Designing a minibinder against a Lactobacillus McbB family protein

How can a small helical protein grip a surface where hydrophobic side chains lie among amides, charges and exposed backbone? It must cover the greasy groups without stranding their polar neighbors away from water. That is the problem posed by our target, an McbB family protein from Lactobacillus, possibly just one domain of it.

Target sequence: MKVYLIPQFVILNEDSNNAVIQNKNGISQLTDKGIIDFFNKLDQLHKNKVTEKFIENFFGSVQYESVVNFLLTSQLIEREKNIDSKYKRSVVFINSSKIYETVKKFV

Starting binder, 73 residues: SFEEELRKLSLEEFIEAMKLLYEKLKGQMTPEDREKFRKLLERIERMDDDFFRQARPNLAAALMRMLNAVKSR

The predicted pose of the binder on its target:
Amino acid sequence: MKVYLIPQFVILNEDSNNAVIQNKNGISQLTDKGIIDFFNKLDQLHKNKVTEKFIENFFGSVQYESVVNFLLTSQLIEREKNIDSKYKRSVVFINSSKIYETVKKFV
Amino acid sequence: SFEEELRKLSLEEFIEAMKLLYEKLKGQMTPEDREKFRKLLERIERMDDDFFRQARPNLAAALMRMLNAVKSR
């Protein structure tokens, strides 16, 4: 069973028929509601990878291969090449007074 | 500019700034505004540092659009 990696992404702007999505590979505009719904589902489920079967179940047996090809070409998914990429997040001391003063200037 | 200040923040500082902004502005927000703000914050809270830094200019712009829409009402 093929597995596809989902690079970390953020949906920057969205309505029912348009989404702007950014990942490490760039910015894409999505205009297909099914594909937009797919990425919203991945976001809700916090998925960083999916099986080919998951994609088939979402898009149906007729369309899913075309969708997989589109997602690979657009670099919104990747072929699995090793064990999952590590997410890196530093624990950083923040100066809350500095942040408060920055925000205060805006409001 | 405030957008330029946002572009300088670390991931954790950006999150803190968003939380403070929400507390100060939530009374001026519609339910739709609050949902959009909450969704963006949740997305940012799960980012790693490298992706955040790559996305930060666009995140700052997206946040500014949201804030300006709230304040223009």

Every structure and outcome here is computed from a model of the interface; none is measured. Each variant is made from the best design so far and compared with it. Residues belong to the binder unless identified as the target's.

1. Leu21, in helix 2, rests against target Val103 and Phe106. Would the Leu21→Met variant be preferred over the starting design? Result: No; neither is predicted to bind better. Methionine keeps the contact with target Val103 and gives up the other, apparently at little cost. Leucine stays.

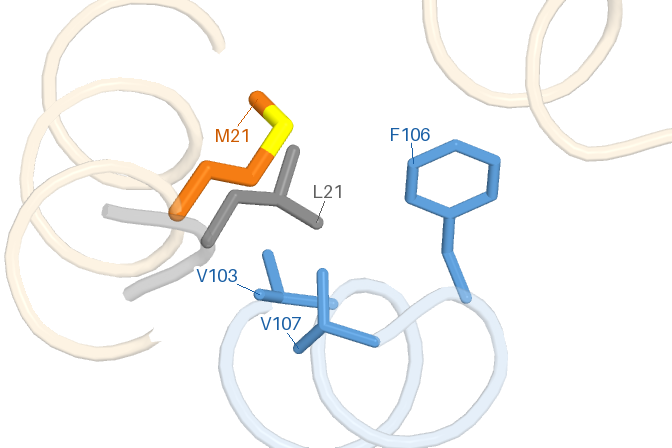
Leu21→Met beside target Val103, Phe106 and Val107, with the old side chain gray, the new one orange and target residues blue. Throughout, dashed lines are the polar contacts of just the one model drawn; some don't hold up in repeat predictions, and the text doesn't count them.

2. Lys71, in helix 4, lies against target Phe106 and hydrogen-bonds to its backbone. Would Lys71→Arg make the binder better? Result: Probably not; it looks unchanged. Arginine, also long and positive, reproduces both interactions, which likely explains the tie, although Phe51 additionally reaches target Lys24. We keep lysine.

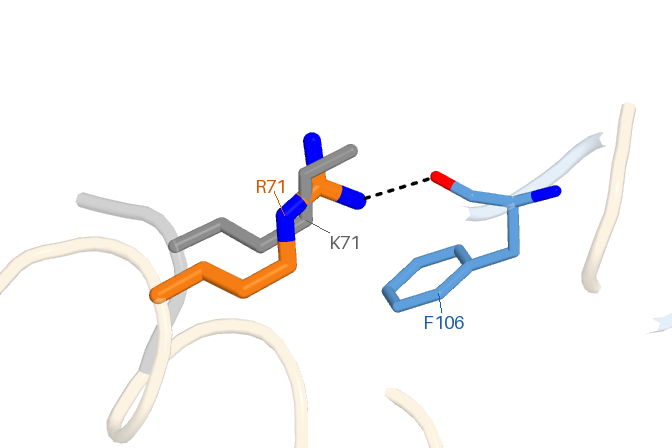
Lys71→Arg beside target Phe106.

3. Phe51, in helix 4, nestles among target Gln8, Phe9, Val10, Gln22 and Asn23. Does Phe51→Thr cost us anything in binding? Result: Yes, the predicted loss is large. The binder can no longer be placed reliably on the target. A small, polar threonine presumably cannot cover the surface that the aromatic ring spans, and Phe51 stays.

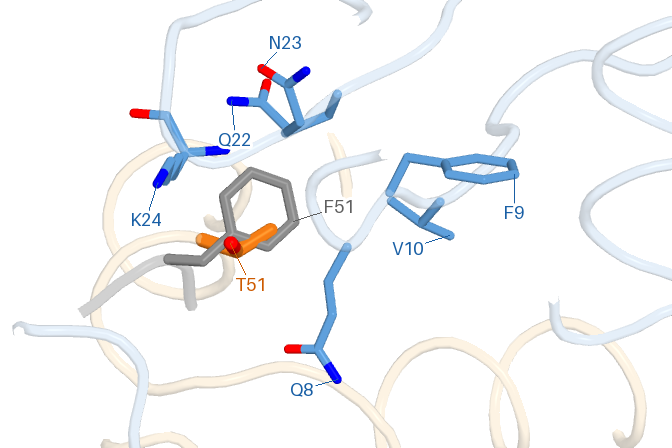
Phe51→Thr among target Gln8, Phe9, Val10, Gln22, Asn23 and Lys24.

4. Leu20, in helix 2, touches target Ile99, Tyr100 and Val103. Where does Leu20→Ala belong: stronger binder, weaker binder, or no change? Result: Stronger binder, by prediction. Alanine has no lasting contact, and the binder shifts. Phe2 and Glu5 in helix 1 lose contacts, while the Arg46 backbone gains a hydrogen bond to target Gln8. Trimming the leucine may let the binder settle better elsewhere. Ala20 is carried forward.

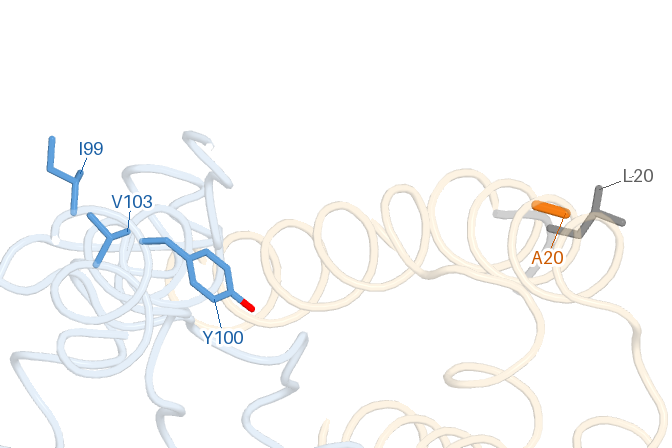
Leu20→Ala beside target Ile99, Tyr100 and Val103.

5. Leu21 now makes no consistent contact with the target, and neither does Glu42 in helix 3. How does a variant with Leu21→Glu and Glu42→Ser compare with the best design so far? Result: It probably outperforms it, and both replacements are carried forward. Neither new residue engages the target, and Arg65 loses a hydrogen bond to the backbone of target Leu12. The contacts do not explain the gain, and we cannot credit either replacement alone.

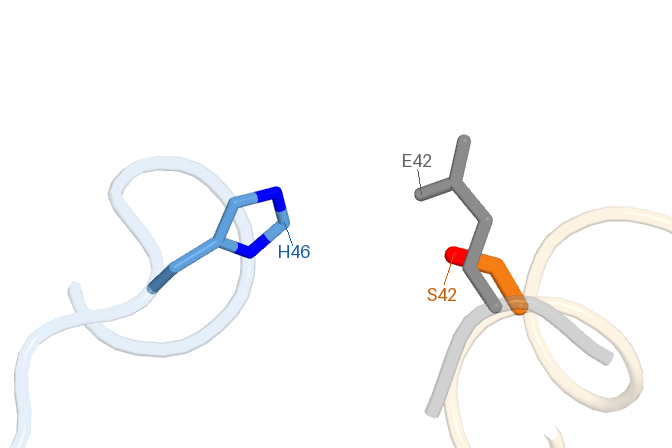
Glu42→Ser near target His46.

6. Arg43, in helix 3, touches target Val10, Ile11 and Asp43, forming a salt bridge with the last; it also hydrogen-bonds to the target's Asn40 and Ile11 backbone. Asn58, in helix 4, touches target Leu12 and hydrogen-bonds to target Gln22. Would a variant with Arg43→Thr and Asn58→Met be preferred? Result: No, the best design so far is predicted to bind far better. No dependable arrangement of the complex emerges. Lost polar interactions may be responsible, but the blame cannot be divided.

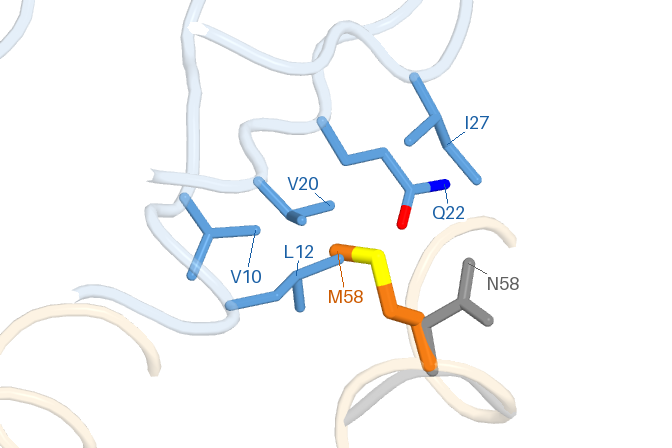
Asn58→Met, laid onto the earlier design's pose, near target Val10, Leu12, Val20, Gln22 and Ile27.

7. Arg53 sits in helix 4 without a regular partner on the target. Would Arg53→Glu make the binder better? Result: Probably not; it looks unchanged. Glutamate finds no partner either, which suggests that the charge here matters little. Arginine stays.

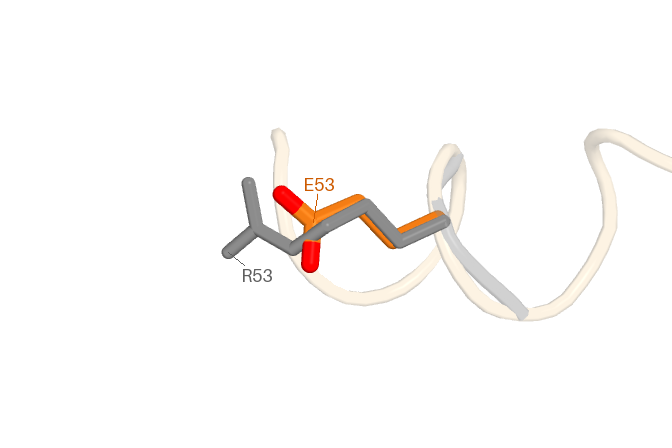
Arg53→Glu, with no target residue close enough to be drawn.

8. Return to Asn58, with its contact to target Leu12 and hydrogen bond to target Gln22. Does Asn58→Val cost us anything? Result: Yes, a great deal of predicted binding is lost. Valine touches target Val10 and Gln22, but its side chain cannot hydrogen-bond. The binder shifts: Arg65 reaches target Leu12 and Glu14, while Arg43 loses some packing and Arg46 its backbone bond to target Gln8. The asparagine amide, which we keep, probably helps align the partners.

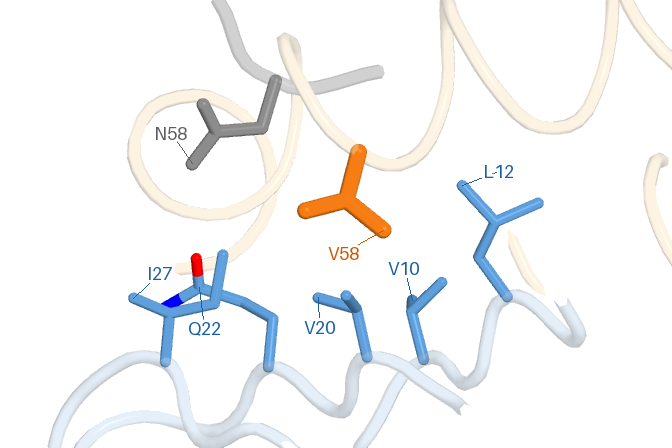
Asn58→Val near target Val10, Leu12, Val20, Gln22 and Ile27.

9. Arg46, ending helix 3, forms a salt bridge with target Asp43, touches target His46 and bonds through its backbone to target Gln8. Met47, in the following loop, touches target Gln8 and Val10. Are Arg46→His and Met47→Asn together stronger, weaker, or no change? Result: A much weaker binder in the model. Histidine retains only the contact with target His46, and asparagine merely grazes the surface, though Lys39 gains a hydrogen bond to target Asn40. Lost charge pairing and lost hydrophobic cover could both contribute. Neither replacement is kept.

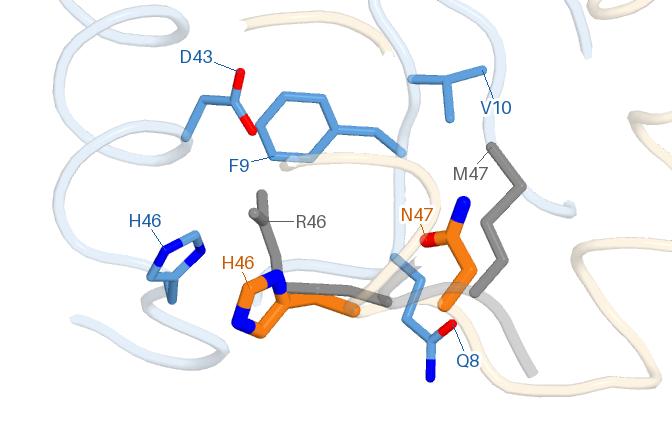
Arg46→His and Met47→Asn beside target Gln8, Phe9, Val10, Asp43 and His46.

10. Met47 covers target Gln8 and Val10, and its loop neighbor Asp48 makes a backbone hydrogen bond to that same glutamine. How do Met47→Leu and Asp48→Glu together affect the binder? Result: The variant probably matches the best design so far, which we retain. Leucine still touches target Gln8, and glutamate preserves the backbone bond. Leu59 gains contact with target Leu12, while Arg43 loses packing against target Val10 and Asp43. Conserving each residue's chemical character may be enough here.

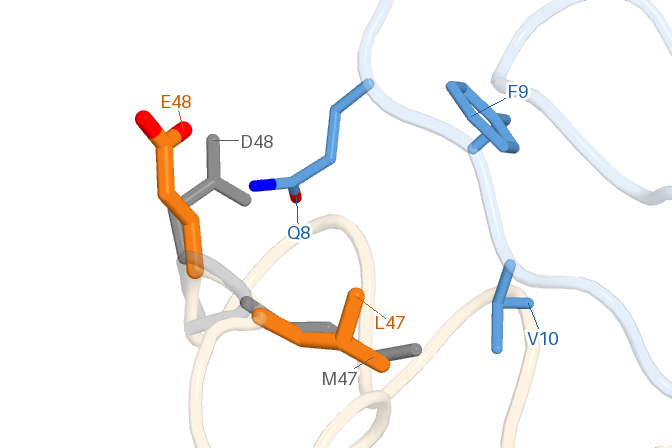
Met47→Leu and Asp48→Glu beside target Gln8, Phe9 and Val10.

11. Gln54, in helix 4, leans on target Lys24 and hydrogen-bonds to its backbone. Would the Gln54→Arg variant be preferred for engaging the target? Result: No, the best design so far is expected to bind better. Arginine keeps the packing but loses the hydrogen bond, a likely cause of the decline. Placing a positive charge beside a lysine may add to the cost.

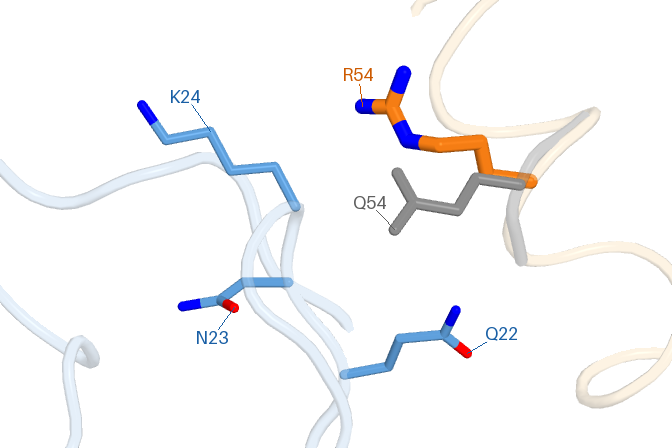
Gln54→Arg beside target Gln22, Asn23 and Lys24.

12. Gln54 therefore remains, bonded to the backbone of target Lys24. Would Gln54→His make the binder better? Result: Probably not; it looks worse. Histidine only brushes target Gln22, Asn23 and Lys24, and Met47 loses contact with target Gln8. Both replacements at position 54 forfeit the same hydrogen bond, suggesting that glutamine's reach and amide suit this spot.

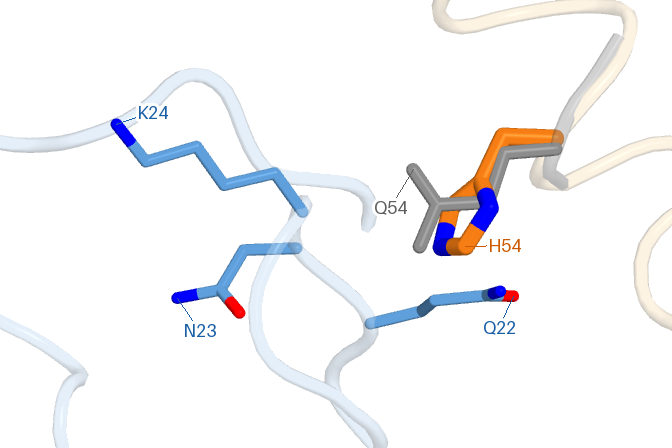
Gln54→His beside target Gln22, Asn23 and Lys24.

13. Arg43 engages target Val10, Ile11, Asn40 and Asp43, while Phe51 spans the patch from target Gln8 across to Asn23. Does combining Arg43→Asn with Phe51→Thr cost us anything? Result: Yes, predicted binding falls steeply, and the pair is dropped. The model finds no trustworthy placement. Phe51→Thr did this alone in variant 3, so it could account for the loss, and we learn little about its companion.

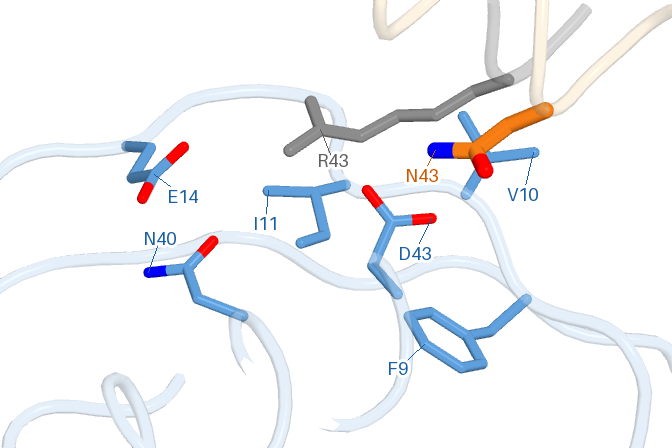
Arg43→Asn near target Phe9, Val10, Ile11, Glu14, Asn40 and Asp43.

14. Phe51 shares its contact on target Val10 with Leu59, farther along helix 4. Where do Phe51→Val and Leu59→Arg together belong: stronger, weaker, or no change? Result: A far weaker binder, by prediction. Its position on the target is too uncertain for us to read contacts. Shrinking the ring and bringing a charge to a hydrophobic contact are both plausible causes, and neither replacement is kept.

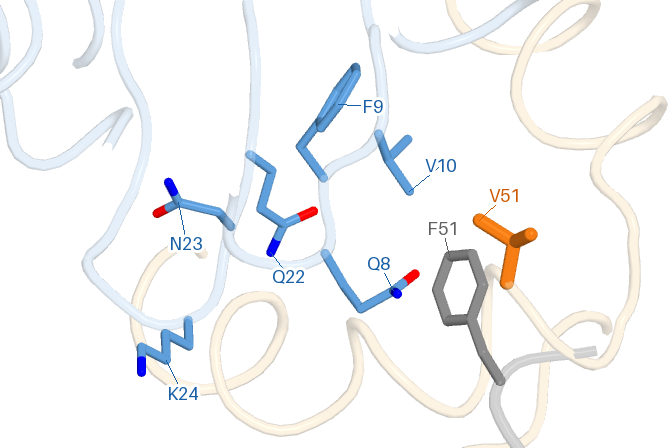
Phe51→Val among target Gln8, Phe9, Val10, Gln22, Asn23 and Lys24.

15. Leu40, in helix 3, just skims target Val10 and Ile11, and the Asp48 backbone bonds to target Gln8. How does a variant with Leu40→Lys and Asp48→Ala compare with the best design so far? Result: It probably underperforms by a wide margin and is set aside. Lysine has no stable contact, while alanine keeps the backbone bond. The binder shifts, separating Arg43 from target Val10 and breaking the salt bridge between Arg46 and target Asp43. Either original residue might help position its neighbors.

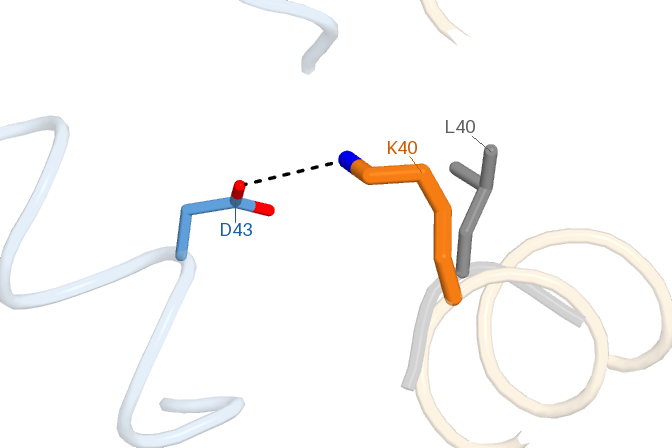
Leu40→Lys near target Asp43, with the old binder laid onto the new pose.

16. Consider Met47 again, lying against target Gln8 and Val10. Would the Met47→Gln variant be preferred? Result: No, the best design so far has better computed binding. Glutamine hydrogen-bonds to target Gln8, but the backbones of Arg46 and Asp48 stop doing so. Positions 43 and 47 both leave target Val10, and extra packing by Asn58 and Leu59 does not compensate. Taken with variants 9 and 10, this suggests that the loop sits best with a hydrophobic residue at 47.

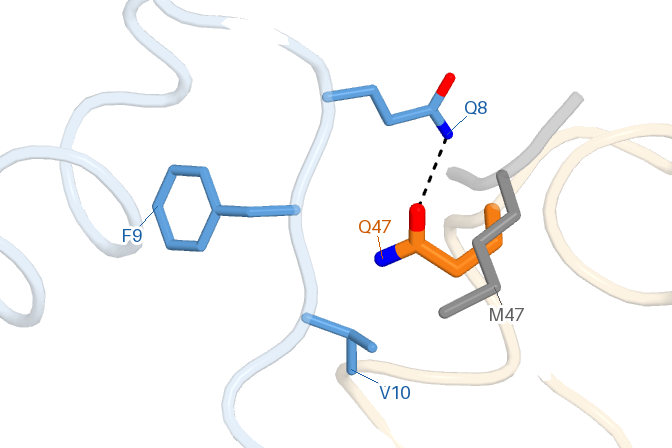
Met47→Gln beside target Gln8, Phe9 and Val10.

17. Lys26, in helix 2, has no persistent contact with the target. Would Lys26→Glu make the binder better? Result: Probably not; it looks unchanged. Glutamate also stays clear, which may be why reversing the charge matters little. Hydrogen bonds appear from Lys39 to target Asn40 and from Arg65 to the backbone of target Leu12, without evident benefit. Lysine stays.

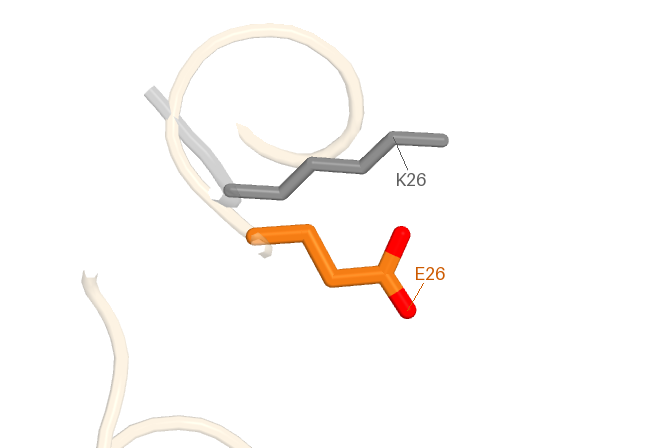
Lys26→Glu, with no target residue close enough to be drawn.

18. Arg43 still touches target Val10, pairs with target Asp43 and hydrogen-bonds to the target's Asn40 and Ile11 backbone. Does Arg43→Asn alone cost us anything? Result: No, it gains predicted binding and is carried forward. Asparagine keeps the contact with target Val10 and hydrogen-bonds to the target's Asp43 and Phe9 backbone, while Arg65 regains its bond to the backbone of target Leu12. A short amide may satisfy this polar patch with less flexibility to surrender. The failure of variant 13 now points more firmly to Phe51→Thr.

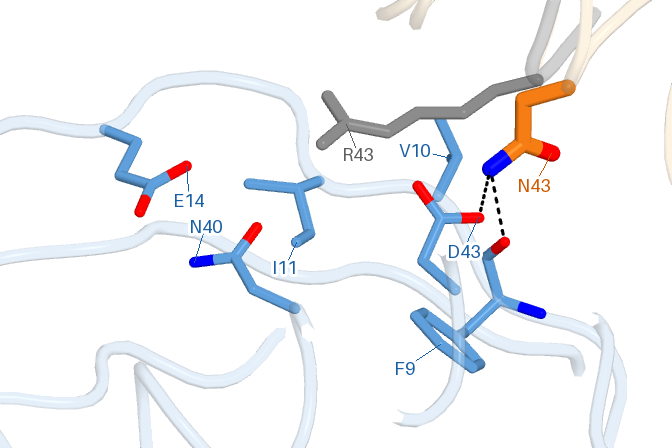
Arg43→Asn near target Phe9, Val10, Ile11, Glu14, Asn40 and Asp43.

The best design overall is variant 18, carrying Leu20→Ala, Leu21→Glu, Glu42→Ser and Arg43→Asn. It is predicted to bind far better than the starting design, and its interface is modelled with confidence.

Final sequence: SFEEELRKLSLEEFIEAMKAEYEKLKGQMTPEDREKFRKLLSNIERMDDDFFRQARPNLAAALMRMLNAVKSR

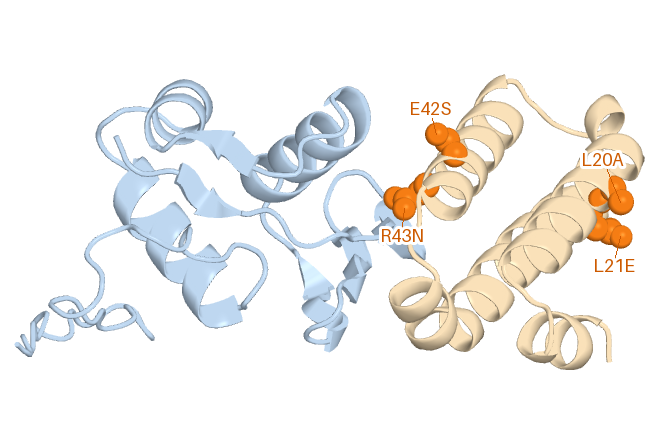
The final complex, with the target pale blue, the binder pale orange and side chains that differ from the start shown as orange spheres.

So what does this target want? The predictions favor a binder that presents helix 3, helix 4 and their connecting loop to the surface around target Val10. They favor an aromatic ring at 51 and a hydrophobic side chain at 47, with Leu59 also covering that valine. Around these they favor amides that hydrogen-bond to the target: Asn43, Gln54 and Asn58. Lys39 and Arg46 supply positive charges for target Glu14 and Asp43, although neither they nor Leu59 are tested singly. The starting contacts of helices 1 and 2 appear dispensable, and alanine is preferred to leucine at 20.

The predictions argue against a small side chain at 51, a polar one at 47, arginine or histidine at 54, and a hydrophobic one at 58. Charge reversals at 26 and 53, away from the target, offer nothing. What they seem to reward is a hydrophobic center surrounded by polar groups of just the reach needed to meet the target's backbone and side chains.